An exposed phenylalanine, on a helix it shared with a lysine and a methionine, sat in the middle of the site. The target was a hemerythrin-like domain-containing protein from Rhodospirillales, and the binder was an 84-residue minibinder that laid its β-sheet across the target's helices.

Target sequence: MEYSLDICKTLHSDHMATVRMLEDLEEALSKIGRNTAPNELSPELTNLLNGLVSIMQTEISSHFRFEEENLFVRLEQMGDMPMLSILRSEHDTIRPLAEKLTEVIEALLAGGITSEIWASVYDMGMELAEREVFHIQKEEMGFLPLLEHVITSEEDQALTVAFATAK

Starting binder: MEIDFEEIYSTPSGGVVYYAKALGENIRIFIERRKKGDKYEYTIYVIDVKKGKIIIKDPEKVDDLLDEVYDAIEEAVDELLEEQ

Predicted starting complex, target first:
């Protein structure tokens, strides 16, 4: 999808980086398996888990908050928009899952591997990846086109600066 | 109506997203497939991207032909057009 608004290009870039990280996570988890906790974390897996924590703590949280405080509010002033209610509901599901997963990953990284902790990382990681990518696809193919129809060039400029500042 | 779906995402655990634009209208259609045990569950989102309206369908039975999914999509498109 090619966008004319800078805010849409910026959101698209965030989305693609997040999807790539989540796909790498899914692949790594799938190769190991839920019931086959490794004796130690490879450097590659450690880097992926640290990267995921970084994305959950900064990019997902900051991205969701920006959309809620700047974009959803702006569009909801135009009237009832059920699509935005769906996106907010998905934020409310994903955000606490990301917070819980961060805690379990940090425990895994700090305290060594048990079958129970590993299964939790596997289950929550797979669930988060699926939920977030499904959410991103709706934003890419539904929400961003709506922004392209609604947001003026002047608003786009202000929103793009606001997004850069919030990161 | 002719709807050309593209698979735009899949997961190792069996999740899939199918996507289409409908008929030159500003209608976007997502079909999310999730694996639940030995079965698949589908959720269909039909979105009017100019108005921000959305219709959600959850067909009860789906097979490889996706006929029930197509019926649900046509119903949702009709509902969106009637809201005009």
């Amino acid at each position: 999808m090619e966008y004319s608004l800078d805010i849409c290009k910026t959101l698209h870039s965030d989305h693609m980086a997040t999807v790539r990280m989540l796909e790498d996570l899914e692949e790594a988890l799938s190769k190991i398996g839920r019931n086959t906790a490794p004796n130690e974390l490879s450097p590659e897996l450690t880097n992926l888990l640290n990267g995921l924590v970084s994305i959950m703590q900064t990019e997902i949280s900051s991205h969701f908050r920006f959309e809620e405080e700047n974009l959803f509010v702006r569009l909801e002033q135009m009237g009832d928009m059920p699509m935005l209610s769906i996106l907010r509901s998905e934020h409310d599901t994903i955000r606490p899952l990301a917070e819980k997963l961060t805690e379990v990953i940090e425990a895994l990284l700090a305290g060594g591997i048990t079958s129970e902790i590993w299964a939790s990382v596997y289950d929550m990681g797979m669930e988060l990846a699926e939920r977030e990518v499904f959410h991103i696809q709706k934003e890419e193919m539904g929400f961003l086109p709506l922004l392209e129809h609604v947001i003026t060039s002047e608003e786009d400029q202000a929103l793009t600066v606001a997004f850069a500042t919030a990161k | 109506m002719e709807i050309d779906f593209e698979e735009i995402y899949s997961t190792p655990s069996g999740g899939v997203v199918y996507y289409a634009k409908a008929l030159g209208e500003n209608i976007r259609i997502f079909i999310e497939r999730r694996k639940k045990g030995d079965k698949y569950e589908y959720t269909i989102y039909v979105i009017d991207v100019k108005k921000g309206k959305i219709i959600i369908k959850d067909p009860e039975k789906v097979d490889d032909l996706l006929d029930e999914v197509y019926d649900a999509i046509e119903e949702a498109v009709d509902e969106l057009l009637e809201e005009q």

That phenylalanine was target F134, and its neighbors were K138 and M141. All structures and binding changes here came from computational prediction, and none was measured. Each step mutated the best binder so far, called the baseline.

## Step 1

E32->R and K50->R were made together. Binder E32, on strand 3, lay against target F134 and formed a salt bridge with K138, while the loop residue K50 touched target H149. For this pair, predicted binding was lower, and the baseline stayed.

R50 kept the H149 contact. R32 paired with target E130, but the K138 bridge was gone, and binder Y9 and R34 left F134. Placing a positive charge near K138 may have outweighed the new pairing.

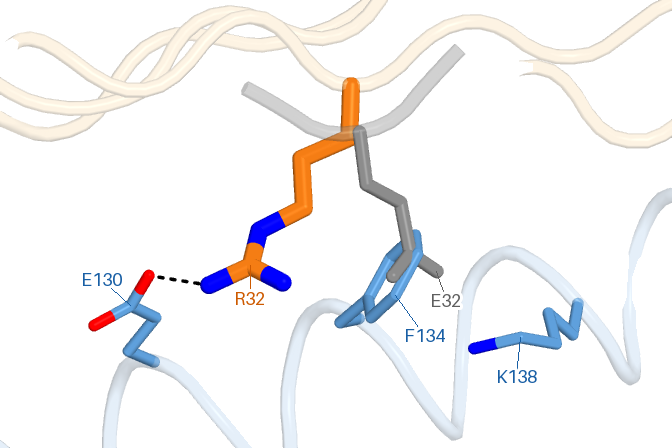
E32->R near target E130, F134 and K138, with the old side chain gray, the new one orange and target residues blue. Throughout, dashed lines are the polar contacts of just the one model drawn; only those that persist from model to model count as bonds in the text.

## Step 2

E32->L replaced the partner of target K138, and R33->K changed a neighbor that only grazed target F134. With these mutations, binding would probably have been severely compromised, so neither was kept.

The variant could not be placed reliably on the target. Leucine cannot bond to a lysine's charged tip, a plausible cost, though the mutations were not separated.

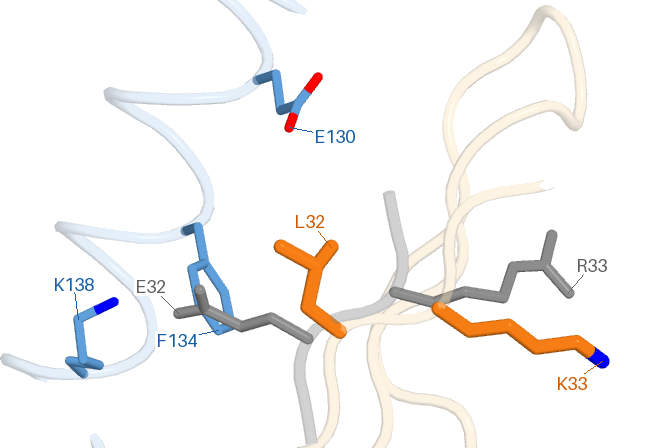
E32->L and R33->K with target E130, F134 and K138.

## Step 3

Y19->V shrank a strand 2 residue resting on target M141. R28->N shortened a strand 3 residue that brushed target M141 and P145. The variant was predicted to bind more strongly and became the baseline.

V19 still touched M141, while N28 lay against it and hydrogen-bonded to its backbone. Binder I47 reached target G142, although K53 lost a hydrogen bond to the backbone of target D80. Together, the shorter side chains may have let the sheet settle closer.

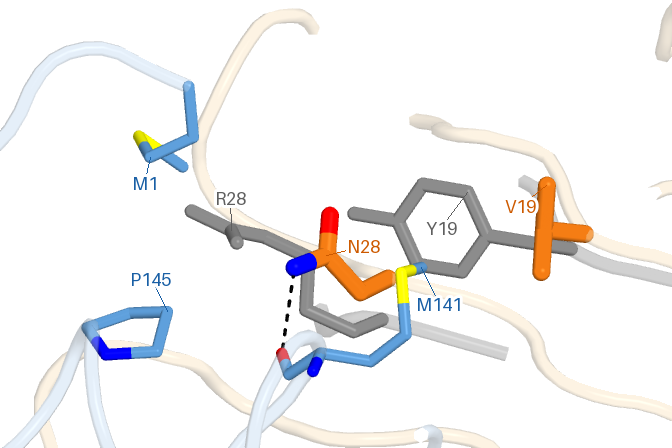
R28->N and Y19->V with target M1, M141 and P145.

## Step 4

V16->S altered a strand 2 residue at the fringe of target F134, and F30->W enlarged a strand 3 ring lying on target Q137 and K138. The computed outcome was a loss of binding, and both were dropped.

S16 remained peripheral. W30 touched K138 and M141 but left Q137, and binder I54 lost target I86. The larger ring may have shifted the sheet, or serine may have weakened its strand.

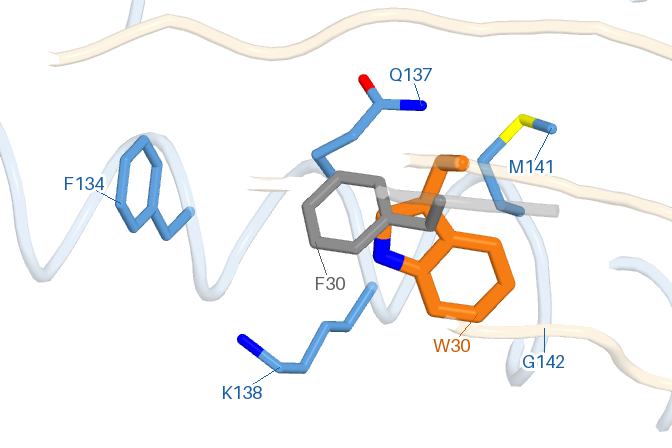
F30->W with target F134, Q137, K138, M141 and G142.

## Step 5

This step combined V16->F, V17->Y, E32->W and Y45->S. Binder V17 and E32 touched target F134, V16 skimmed it, and E32 and Y45 both met target K138. Afterward, the binder showed a large loss in predicted affinity, and the baseline stood.

No dependable complex emerged. The added aromatics probably crowded F134 while K138 lost its partners, but no single mutation could be blamed.

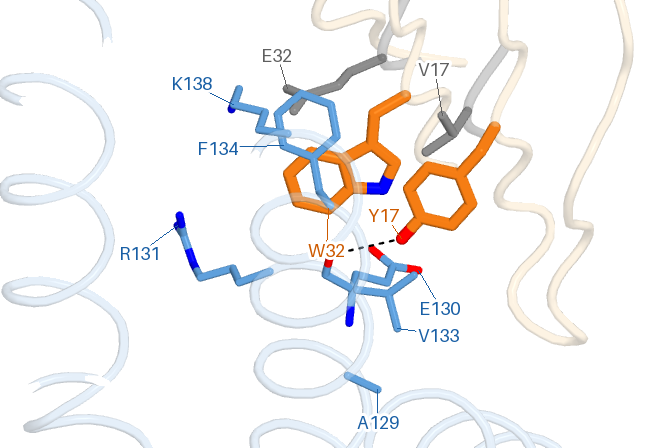
E32->W and V17->Y with target residues including E130, V133, F134 and K138.

## Step 6

T11->G, P12->A, F30->V and I47->F were introduced together. Binder T11 touched target E26, and P12 touched E26, S30 and M126. F30 lay on target Q137 and K138, and I47, on strand 4, met G142. Set against the baseline, the variant's modelled binding was superior, and all four were carried forward.

F47 spanned target M83, K138, M141 and G142, and V30 touched M141. The smaller residue at 30 plausibly made room for the ring at 47. G11 nearly lost contact, but A12 made a backbone hydrogen bond to target E26, perhaps using the amide hydrogen that proline lacks. The gain belonged to the set as a whole.

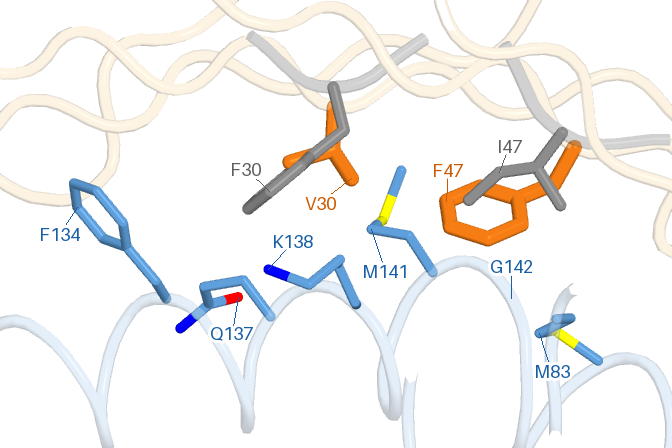
I47->F and F30->V with target residues including M83, K138, M141 and G142.

## Step 7

E32->Q removed the charge that bridged to target K138 and also lay near the like-charged target E90. For this mutation, predicted binding was about steady, and E32 was retained.

Q32 stayed against target F134 and hydrogen-bonded to its backbone and to K138. A neutral polar partner apparently sufficed, perhaps helped by relief of the E90 repulsion.

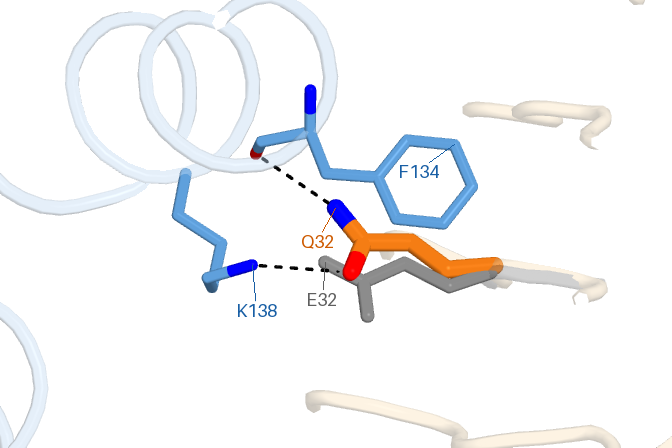
E32->Q with target F134 and K138.

## Step 8

R33->M changed a strand 3 residue with only glancing contact to target F134. Binding would probably have been left essentially untouched, and the baseline was unchanged.

M33 was equally marginal. Side chains alternate faces along a strand, so this one likely pointed away from the target.

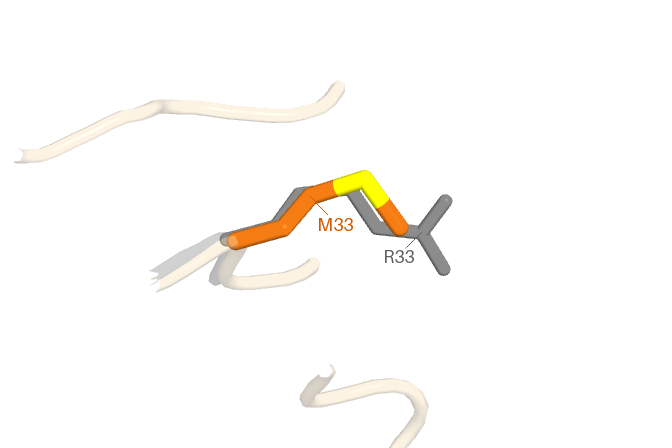
R33->M, with no target residue close enough to be drawn.

## Step 9

G14->Y added a ring at the start of strand 2, where glycine skirted target E130. F47->Q replaced the ring spanning target M83, K138, M141 and G142. The variant was predicted to bind far less strongly and was discarded.

Its position on the target was uncertain. Glutamine would cover the methionines poorly, and tyrosine may not have fitted the glycine's turn.

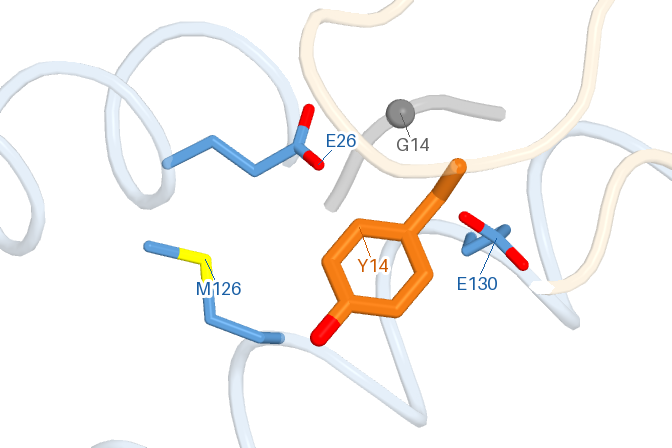
G14->Y, laid onto the earlier design's pose, with target E26, M126 and E130.

## Step 10

V19->I, A20->W, N28->L and F47->L all lay around target M141. Binder V19 and F47 touched it, A20 grazed it, and N28 bonded to its backbone. The computed outcome was a large loss of binding, and none was kept.

No reliable arrangement was found. Leucines could supply neither N28's side-chain hydrogen bond nor F47's flat face, and the added bulk may have compounded this.

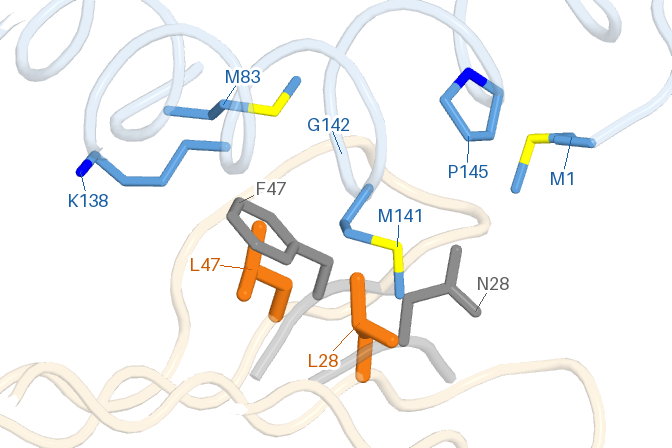
F47->L and N28->L, laid onto the earlier design's pose, with target residues including M83, M141 and P145.

## Step 11

R33->I changed the residue on the edge of target F134, and F47->M replaced the ring between target M83 and M141. After these mutations, predicted affinity fell far below the baseline, which stayed.

I33 remained marginal. M47 kept K138 and M141 but lost M83 and G142, and binder I54 left target P82. New polar contacts to target E130 and the M83 backbone evidently did not compensate. Since position 33 had tolerated methionine, losing the ring was the likelier cause, though isoleucine was not tested alone.

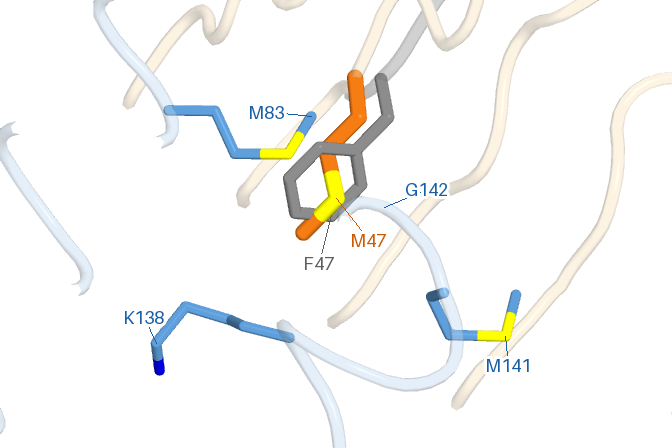
F47->M with target M83, K138, M141 and G142.

## Step 12

G15->L and N28->V were paired. The strand 2 backbone at G15 hydrogen-bonded to target E130, and N28 bonded to the backbone of target M141. Compared with the baseline, modelled binding was far inferior, and both were rejected.

The complex could not be modelled with confidence. Valine could not replace asparagine's hydrogen bond, and leucine may have obstructed the close approach to E130.

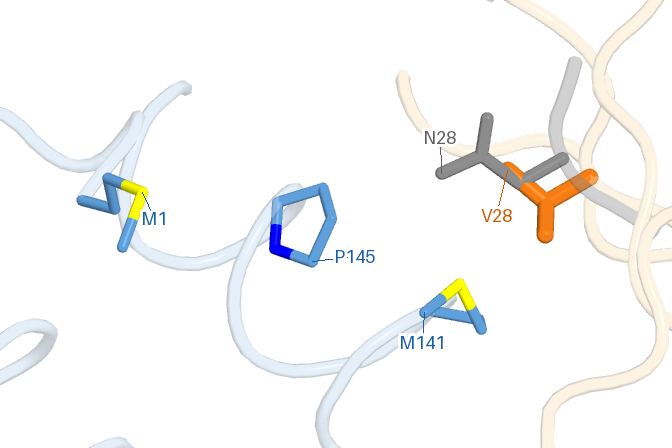
N28->V with target M1, M141 and P145.

## Step 13

R34->M changed a strand 3 residue lying on target F134, and Y45->F removed the hydroxyl from a strand 4 ring against target K138. For this pair, predicted binding held roughly steady, and the baseline was kept.

Both contacts persisted, suggesting that they relied on nonpolar surface more than on the charge or hydroxyl.

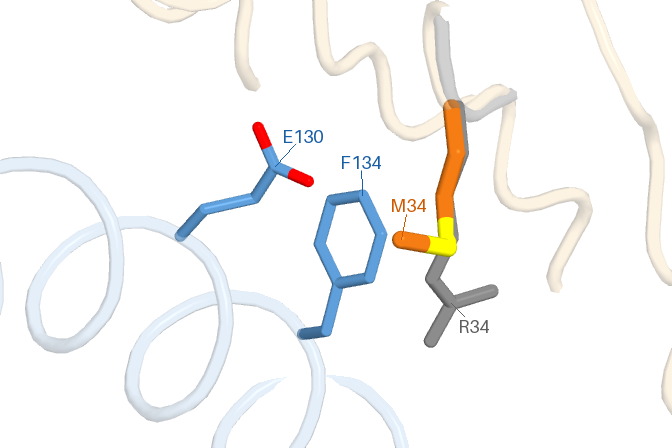
R34->M with target E130 and F134.

## Step 14

S13->T added a methyl group to a loop residue in faint contact with target E26, M126 and E130. The prediction was that binding would be improved, and T13 entered the baseline.

T13 rested on M126 and hydrogen-bonded to E130, although binder A12 no longer leaned on E26. Threonine seemed to suit this mixed patch, offering a methyl to the methionine and a hydroxyl to the glutamate.

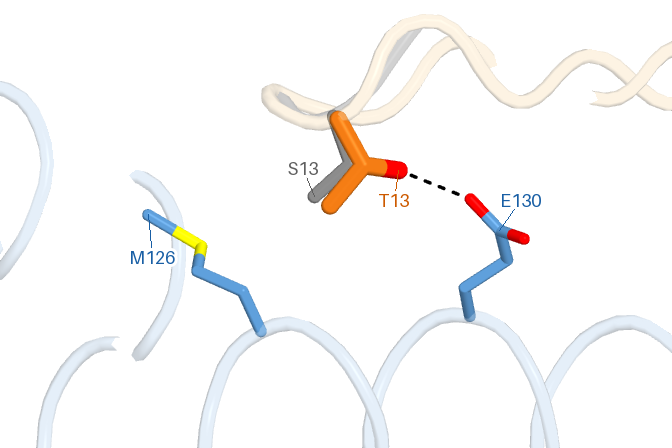
S13->T with target M126 and E130.

## Step 15

G15->I placed a branched side chain where glycine now just skimmed target E130 and F134. I31->V trimmed a strand 3 residue with no consistent target contact. The variant was predicted to bind much less strongly and was set aside.

I15 pressed against E130, V31 stayed out of contact, and binder Y9 lost F134. Binder R34 gained a salt bridge to E130, apparently to little benefit. As in step 12, bulk at 15 may have displaced the sheet, though an internal effect of V31 remained possible.

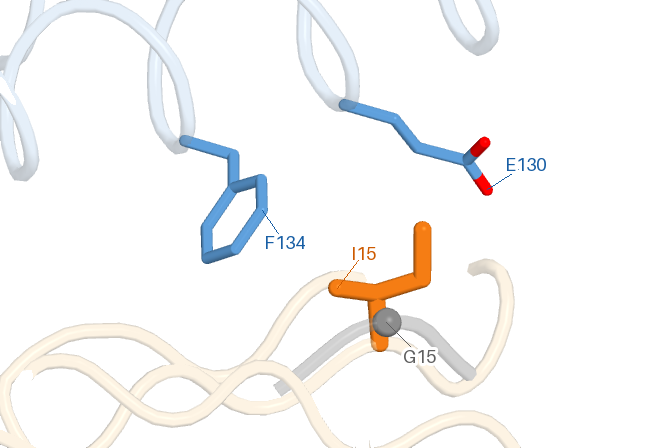
G15->I with target E130 and F134.

## Step 16

I54->L changed the branching of a strand 5 residue touching target P82 and M83. The computed outcome was a loss of binding, so I54 stayed.

L54 kept M83 but lost P82. Isoleucine's shape probably fitted this patch better, and its β-branching also suits a strand.

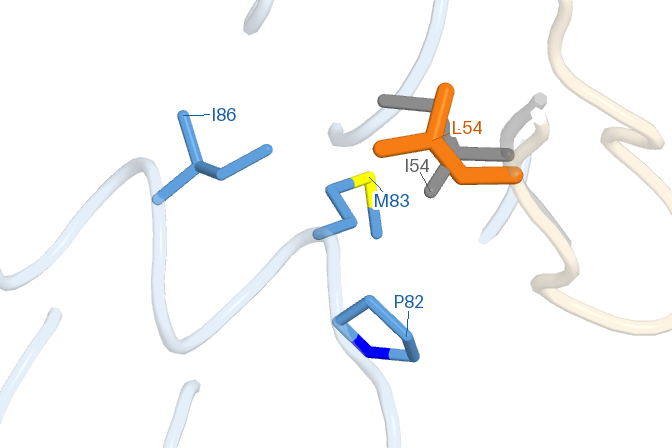
I54->L with target P82, M83 and I86.

## Step 17

Y9->H, K50->Q, E60->D and D71->E were combined. Y9, on strand 1, touched target E23, E26, V133 and F134 and hydrogen-bonded to E26. K50 met target H149, while binder E60 and D71 lay outside the interface. Afterward, predicted affinity fell below the baseline, and none was adopted.

Q50 kept H149. H9 hydrogen-bonded to E23 and still touched V133, but lost E26 and F134. Histidine's shorter reach was the likeliest explanation, although it was not isolated.

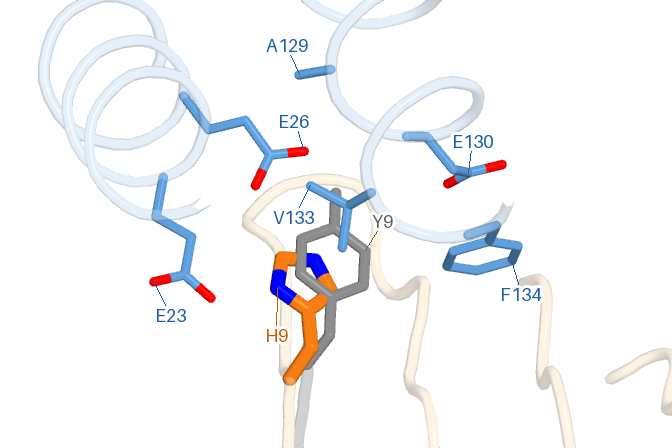
Y9->H with target residues including E23, E26, V133 and F134.

## What the predictions favored

The best design was the step 14 baseline, carrying T11->G, P12->A, S13->T, Y19->V, R28->N, F30->V and I47->F. Its interface was modelled with confidence, and its predicted binding was far better than the starting binder's.

Final binder: MEIDFEEIYSGATGGVVYVAKALGENINIVIERRKKGDKYEYTIYVFDVKKGKIIIKDPEKVDDLLDEVYDAIEEAVDELLEEQ

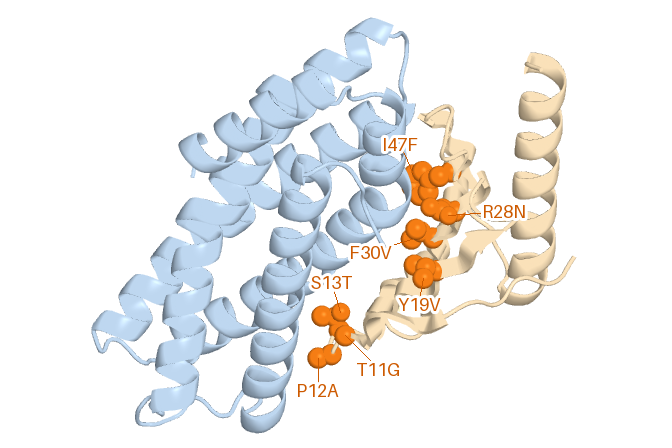
The final complex, with the target pale blue, the binder pale orange and side chains differing from the start as orange spheres.

Around target M141, the predictions favored an aromatic ring at binder 47 that also reached M83, compact valines at 19 and 30, and asparagine at 28 to bond with the backbone. These preferences came from combined mutations. Single mutations supported threonine at 13 for target M126 and E130, and isoleucine at 54 for P82 and M83.

Target F134 was enclosed by binder Y9, V17, E32 and R34, with the tyrosine and the A12 backbone also bonding to target E26. Position 32 appeared to need a partner for target K138, either glutamate or glutamine. Methionine was tolerated at 33, as was methionine at 34 together with phenylalanine at 45.

The predictions disfavored variants with bulk in place of binder G14 or G15, a positive or hydrophobic residue at 32, an aliphatic residue at 28, tryptophan at 30, histidine at 9 or loss of the ring at 47, though each of these came with other mutations.